Engineer: The target is a DUF1993 domain-containing protein from Alphaproteobacteria.

Target sequence: MLQGRAFLAARRDDAVDAGFFKQVQTACDSPKLCIARLSGIAAPVNDDSEATIAELQTRIADTLGYIASVPREAIDGQEAREVTLTFPGGEMKFLGQPYVTGFAIPNFYFHVTTAYILLRGAGVPVGKRDYMGERV

Starting binder: SDDFDDDDFGDDISEDDFDDMLSDFKLALKELKKLVDENALEIDEFLLLFNALRSYFNMLMRMSGGKNAEEFEELAKQLQEAYDKIMENN

Computed backbone of the complex, before any changes:
């Protein structure tokens, strides 16, 4: 996952608050949970105790490490498996592919996007190239 | 329906979890609208951000099961207003 990660290195610390930290934390957890649900391979647990940008960067690296560790074979062929999300007022049932396209991807991109929006709103000098991960 | 095997990879999303997700959406929409009002976004940049919010909004609507219909109608109107505003400015 390459889009948007580069902007997380922004360090306009005084303008960035707990809302930004939450969005980064959730953006890491979303793909981790998706991979764990589809593969059956347990993901490492994070507490949400990050207080610095450097700690958030460590979390990102750990998340990428987990995703890279899961063999493709554990994911391939899960298109027909059912994922059930239980909500107090009902259930939502997905096949594996619609789960990825209809829940996991929108959830991930939203939290990355919200983190980006919060940085832009705080005056951090990030732009579209940072969001798309085009920096070297 | 429910005609698949036992490999159900489920999770529980509490009402509090759903409310938190909706609150995150409202935050993002509010801040996006602010950037649009400030003319701080190029149109192609806006479209990337807007599409991410719209996809999440559609997911939330499906999860709601028809509850909160008036609230979702208002949020959809605000999404459209942001889109219309950026298009007017460009």
């Amino acid at each position: 996952m390459l889009q948007g990660r580069a902007f997380l290195a922004a360090r306009r610390d005084d303008a960035v608050d707990a809302g930004f930290f939450k969005q980064v934390q959730t953006a890491c957890d979303s793909p981790k949970l998706c991979i764990a649900r589809l593969s059956g391979i347990a993901a490492p647990v994070n507490d949400d105790s990050e207080a610095t940008i450097a700690e958030l960067q460590t979390r990102i690296a750990d998340t990428l490490g987990y995703i890279a560790s899961v063999p493709r074979e554990a994911i391939d062929g899960q298109e027909a498996r059912e994922v059930t999300l239980t909500f107090p007022g009902g259930e939502m049932k997905f096949l594996g592919q619609p789960y990825v396209t209809g829940f996991a991807i929108p959830n991930f991109y939203f939290h990355v996007t919200t983190a980006y929006i919060l940085l832009r709103g705080a005056g951090v000098p990030v732009g579209k190239r940072d969001y798309m991960g085009e920096r070297v | 329906s429910d005609d698949f095997d036992d490999d159900d990879f489920g999770d529980d999303i509490s009402e509090d979890d759903f409310d938190d997700m909706l609150s995150d959406f409202k935050l993002a929409l509010k801040e996006l609208k602010k950037l649009v009002d400030e003319n701080a976004l190029e149109i192609d940049e806006f479209l990337l951000l807007f599409n991410a919010l719209r996809s999440y909004f559609n997911m939330l609507m499906r999860m709601s099961g028809g509850k909160n219909a008036e609230e979702f109608e208002e949020l959809a109107k605000q999404l459209q207003e942001a889109y219309d505003k950026i298009m007017e400015n460009n």

Analyst: All structures and effects on binding here are computed predictions, not measurements.

Engineer: Is F4A in the binder predicted to be enhancing, neutral or detrimental for affinity?

Analyst: Neutral. Binder Phe4 sits in a loop with no lasting hold on the target, and alanine has none either, so the ring appears dispensable. The starting design remains the current lead.

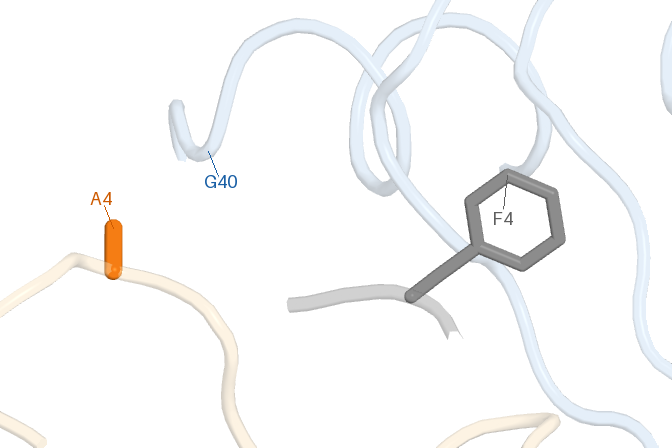
F4A near target Gly40, with the old binder overlaid on the new pose, the old side chain in gray, the new in orange and target residues in blue. In every panel, a dashed line is a polar contact in that particular model; the description keeps to bonds found in a majority of the models.

Engineer: With D12T and L27M, would the modelled complex be more or less stable?

Analyst: About equally stable. Binder loop residue Asp12 hydrogen-bonds to target Thr86, whereas threonine simply rests against it. In the binder's first helix, Met27 keeps leucine's contact with target Leu118 and also reaches Thr114. Neither swap is kept.

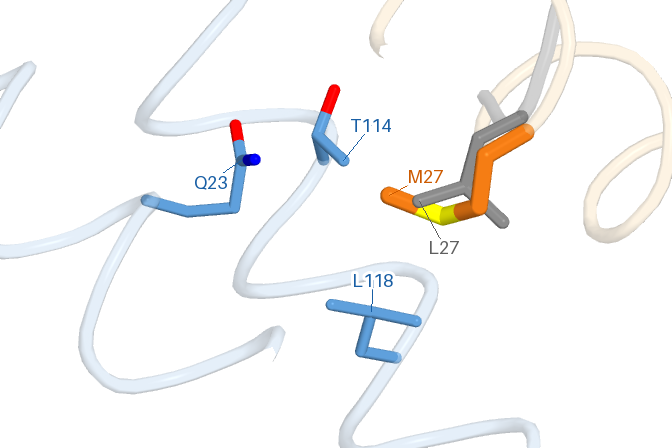
L27M with target Gln23, Thr114 and Leu118.

Engineer: How would predicted binding shift if the binder took on A28M and K67Q?

Analyst: It would likely weaken sharply. Ala28, in the first helix, lies against target Phe110 and Thr114, and methionine extends to Thr113 and Ile117 as well. Gln67 adds a hydrogen bond to the backbone of target Pro88, where the loop's lysine had no stable partner. Methionine may crowd a tight spot despite those extra contacts, but this mutant cannot separate the swaps. Both are dropped.

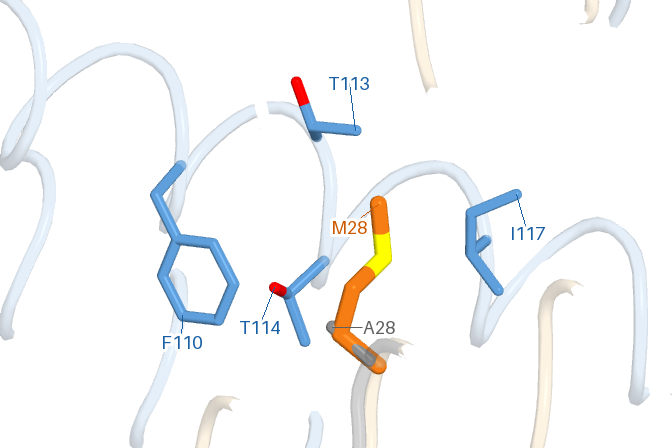
A28M with target Phe110, Thr113, Thr114 and Ile117.

Engineer: How would you classify the predicted effect of A52F?

Analyst: Neutral. Ala52, in the binder's second helix, touches target Tyr109 and Thr113. Phenylalanine keeps those contacts and reaches Tyr131, while binder Asp12 loses its hydrogen bond to target Thr86. There seems to be room for a ring, but no net reward, so the lead stands.

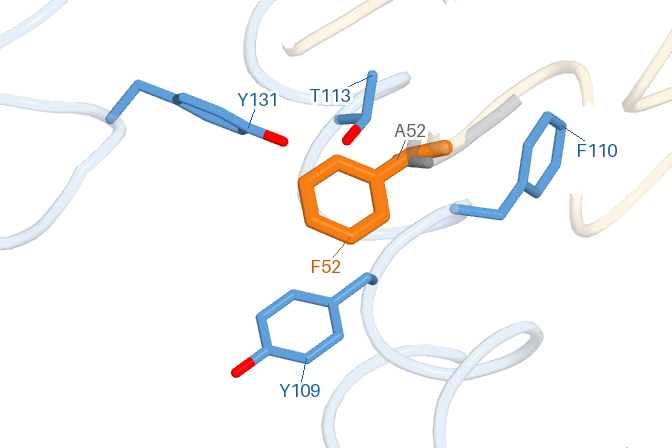
A52F with target Tyr109, Phe110, Thr113 and Tyr131.

Engineer: If D11N and S55P went in, what would happen to the complex's computed stability?

Analyst: It would be more stable. In the binder's loop, Asn11 replaces aspartate's salt bridge to target Arg37 with a hydrogen bond. It keeps the backbone pairing with target Thr86, loses that with Thr84, and leans on Leu85. In the second helix, Ser55 only grazes target Pro106, while proline settles against it.

Proline often strains a helix, but added nonpolar contact may compensate here. Neither swap can be credited alone, and both enter the current lead.

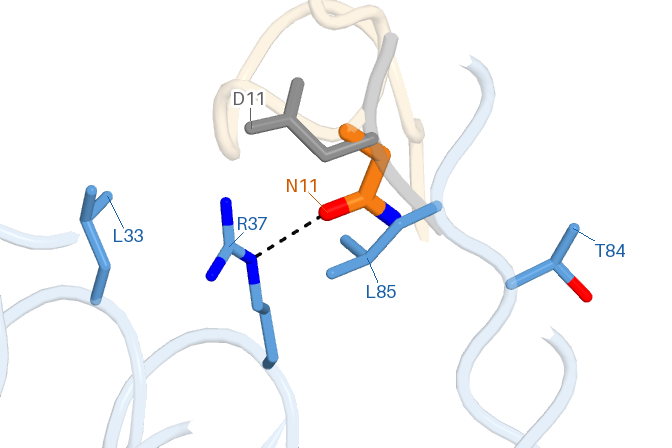
D11N with target Leu33, Arg37, Thr84 and Leu85.

Engineer: Which way would binding be expected to move with L35N and L41E?

Analyst: It would likely weaken greatly. In the lead, Leu35 of the first helix lies along target Arg120, and loop residue Leu41 brushes it. The mutant cannot be placed reliably on the target, so its contacts are unknown. Making both leucines polar may remove nonpolar support around the arginine or unsettle the binder's own fold. The pair is discarded.

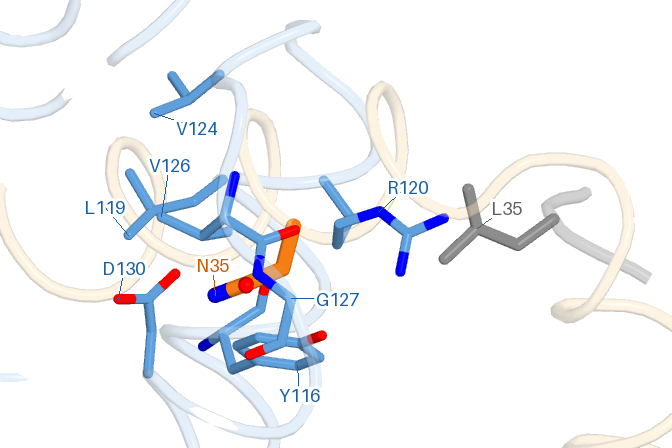
L35N overlaid on the earlier design's pose, with target residues including Tyr116, Leu119 and Arg120.

Engineer: On the current lead, are D12T and L27M predicted to be enhancing, neutral or detrimental?

Analyst: Neutral. Binder residue 12 only skims target Thr86 as either aspartate or threonine. Met27 retains target Leu118 and this time also meets Gln23. Either nonpolar side chain seems able to cover Leu118, and the lead is unchanged.

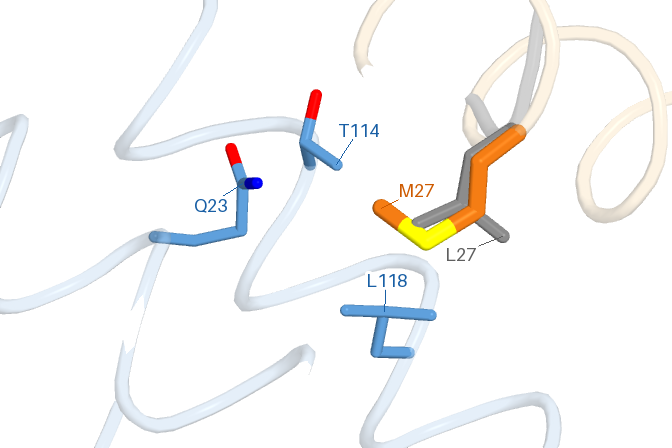
L27M with target Gln23, Thr114 and Leu118.

Engineer: Would G10A with E45K make the modelled complex more or less stable?

Analyst: Less stable. In the loop, Ala10 preserves glycine's backbone hydrogen bond to target Arg37 and adds side-chain contact. In the second helix, Glu45 hydrogen-bonds to target Tyr116 and forms a salt bridge with Arg120, but lysine hardly reaches either.

Binder Glu42 picks up a bridge to Arg120, yet a positive charge beside target Arg120 and Lys128 is a plausible cause of the loss. G10A could contribute too, and neither is kept.

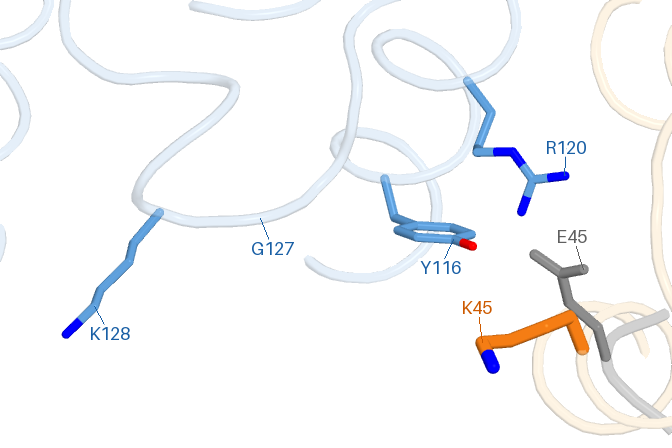
E45K with target Tyr116, Arg120, Gly127 and Lys128.

Engineer: How would predicted binding respond to D12T alone?

Analyst: It would probably not shift. Contact with target Thr86 stays marginal, suggesting that the binder's charge here matters little. Elsewhere, binder Phe18 meets target Pro88 and binder Met63 pairs its backbone with target Gly89, without a net gain. The lead keeps Asp12.

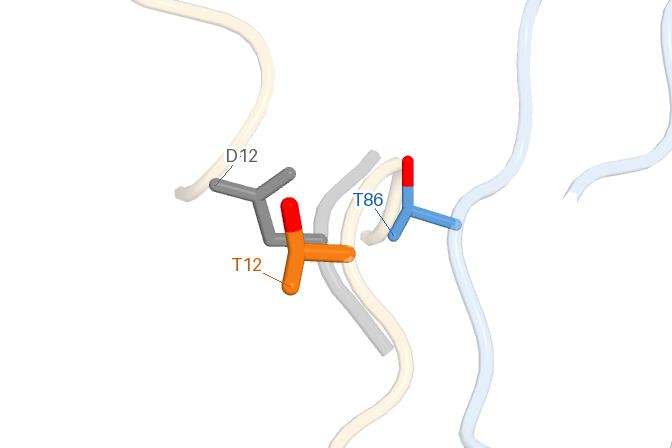
D12T with target Thr86.

Engineer: How does L49T classify for predicted affinity?

Analyst: Neutral. Leu49, in the second helix, nestles among target Thr113, Tyr116, Ile117 and Tyr131, while the smaller, more polar threonine retains only Thr113. Binder Glu31 and Leu35 take up contact with Ile117 as Leu32 lets go, and binder Lys34 hydrogen-bonds to the backbone of target Gly121. That rearrangement may offset the loss. Leu49 stays.

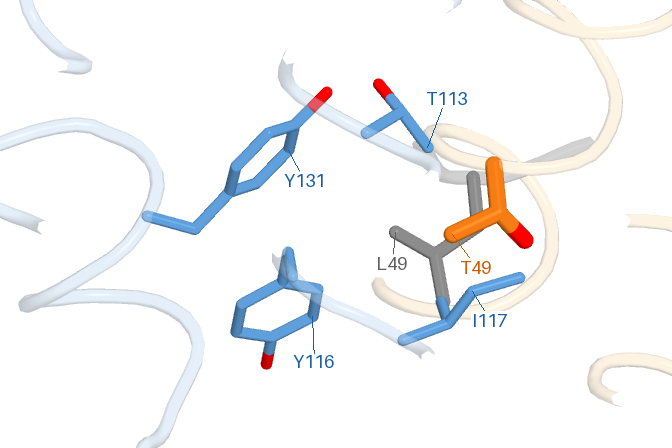
L49T with target Thr113, Tyr116, Ile117 and Tyr131.

Engineer: With A28Y in the binder, is the complex expected to be more or less stable?

Analyst: Less stable, so it is rejected. Tyrosine adds target Thr113 and Ile117 to alanine's contacts with Phe110 and Thr114. Meanwhile, binder Leu48 loses target Met132, and binder Leu49 loses target Tyr131. The ring may wedge the second helix away from its site. Since this swap comes alone, the predicted cost belongs to position 28.

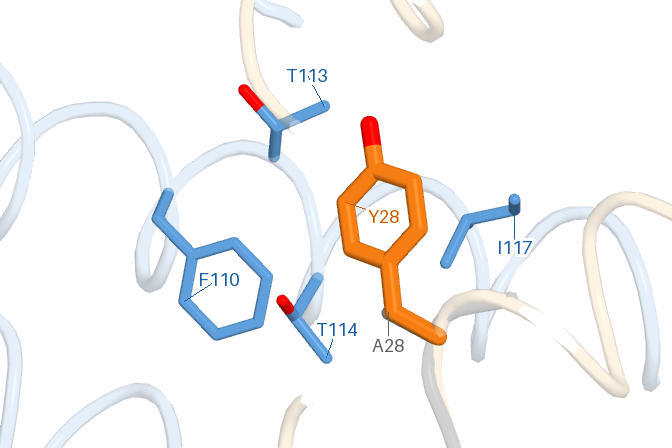
A28Y with target Phe110, Thr113, Thr114 and Ile117.

Engineer: How would modelled binding shift with I13V and M63V?

Analyst: Probably not appreciably. Ile13, in the binder's loop, touches target Leu85 and Phe87 and pairs its backbone with Thr86. Valine keeps only Phe87, and binder Asn11 also loses its contacts. In the second helix, Val63 retains methionine's contacts with target Phe87 and Met92 and adds a backbone hydrogen bond to Gly89. Gains and losses may cancel, and neither swap is carried forward.

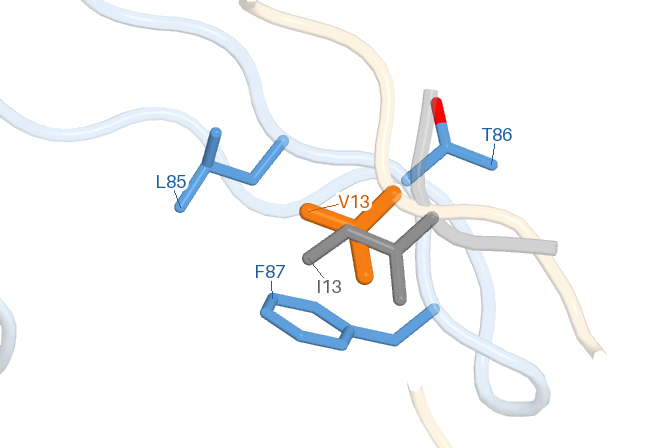
I13V with target Leu85, Thr86 and Phe87.

Engineer: Is F4E enhancing, neutral or detrimental in the predictions?

Analyst: Neutral. In the current lead, binder Phe4 just brushes target Arg37. Glutamate could in principle pair with that arginine, but it finds no lasting partner. This end of the loop seems to contribute little, and the lead holds.

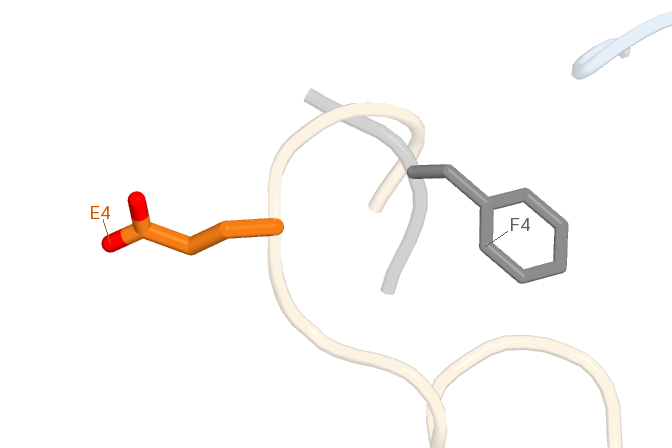
F4E, with the old binder overlaid on the new pose and no target residue close enough to draw.

Engineer: Would L48F leave the computed complex more or less stable?

Analyst: About equally stable. Leu48, in the second helix, contacts target Lys128, Tyr131 and Met132. Phenylalanine trades Lys128 for Tyr109, while binder Glu42 and Glu45 engage the lysine. This largely aromatic and nonpolar patch seems to accept either hydrophobic side chain, so the lead retains leucine.

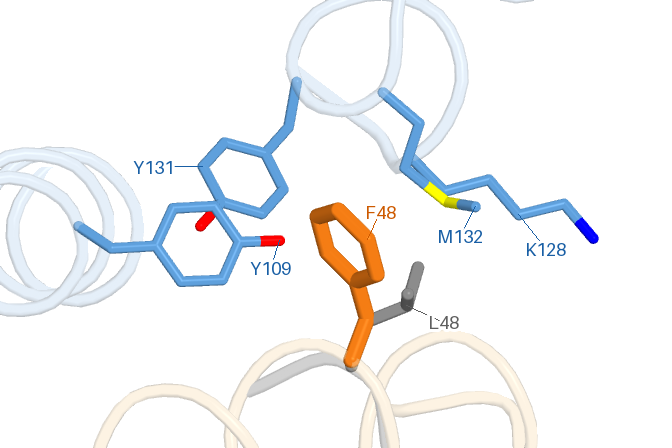
L48F with target Tyr109, Lys128, Tyr131 and Met132.

Engineer: What shift in binding is predicted for D12T and L49T together?

Analyst: Probably none, as with each alone. Binder Thr12 stays at the fringe of target Thr86. Thr49 holds target Thr113 and Ile117 but gives up leucine's contacts with Tyr116 and Tyr131. The binder's first helix rearranges around target Ile117 as before, perhaps compensating again. The lead stays as it is.

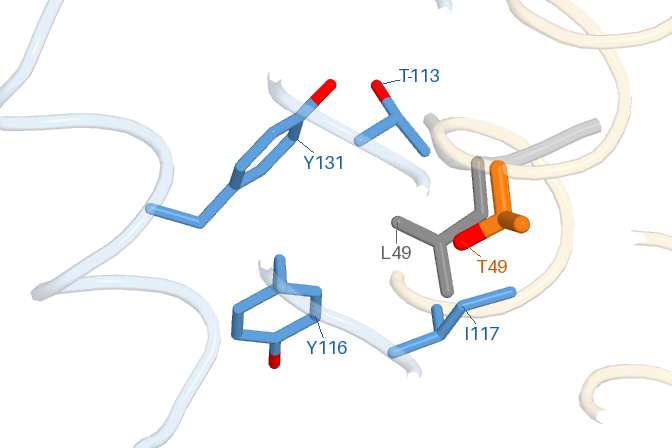
L49T with target Thr113, Tyr116, Ile117 and Tyr131.

Engineer: How would you classify F4W with A28V for predicted affinity?

Analyst: Detrimental. Binder Trp4 loses phenylalanine's faint touch on target Arg37. Val28 adds target Ile117 to alanine's contacts, but nearby binder Asp24 loses target His111. The swaps aren't separated, although the tolerance at position 4 and the setbacks with larger residues at 28 point toward valine. Its branched side chain may be too bulky, and it also favors helices less than alanine does. Both swaps are dropped.

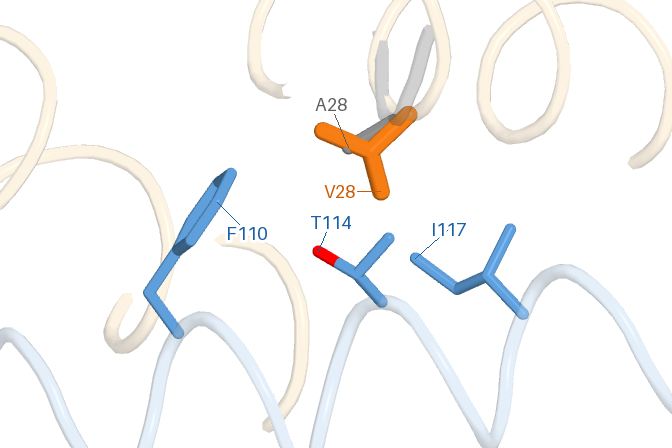
A28V with target Phe110, Thr114 and Ile117.

Engineer: If F18P went in, would the modelled complex be more or less stable?

Analyst: More stable. Phe18, early in the binder's first helix, has no consistent partner in the lead, whereas proline rests against target Phe87. The pose shifts, and binder Asp16 gains a salt bridge to target Arg37. Binder Gly10 loses its hydrogen bond to that arginine, and Asn11 releases target Leu85 and Thr86.

Proline suits the start of a helix and may help position the preceding loop, so the gain could come from that rearrangement as much as from the new contact. This mutant becomes the current lead.

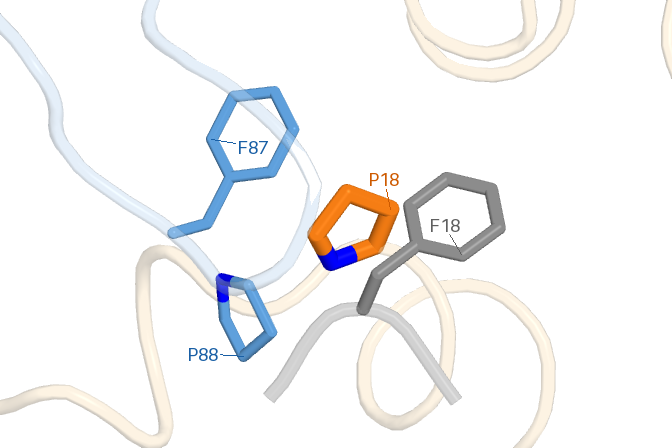
F18P with target Phe87 and Pro88.

Engineer: Which design comes out best overall?

Analyst: The one carrying D11N, S55P and F18P. It is predicted to bind better than the starting design, with a confidently modelled interface.

Final binder: SDDFDDDDFGNDISEDDPDDMLSDFKLALKELKKLVDENALEIDEFLLLFNALRPYFNMLMRMSGGKNAEEFEELAKQLQEAYDKIMENN

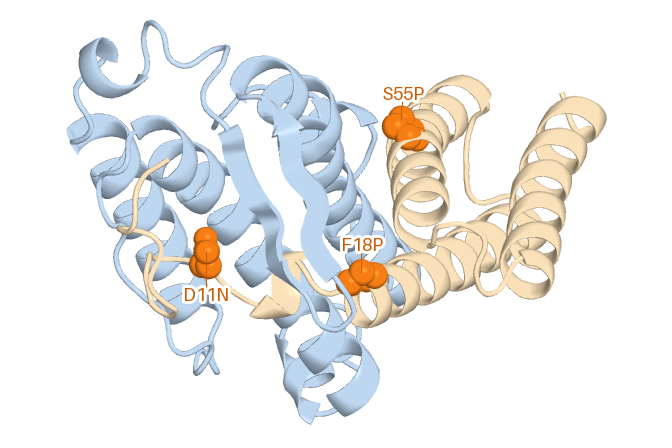
The whole final complex, with the target in pale blue, the binder in pale orange and side chains that differ from the start as orange spheres.

Engineer: What does this target want from a binder?

Analyst: The predictions favor a nonpolar face across its helices. Binder Phe25, Leu53 and Tyr56 cover target Phe110, while binder Met21, Met59 and Met63 cover target Phe103, though most of these positions go untested. Position 28 is best kept as alanine, against target Phe110 and Thr114. Positions 27, 48 and 52 accept other hydrophobic side chains, and 49 tolerates threonine, all without predicted gain.

Acidic residues suit the target's basic sites, with binder Asp20 and Asp24 at Lys22, Asp16 at Arg37, Asp44 at Lys128 and Glu45 at Arg120. The models also favor proline at binder position 18, beside target Phe87, and Asn11 with Pro55 as a pair. Positions 4 and 12 appear permissive.

The predictions argue against bulk at 28 and, less certainly because those swaps come in pairs, against a positive charge at 45 or making both Leu35 and Leu41 polar. Extra contacts alone do not ensure stronger predicted binding.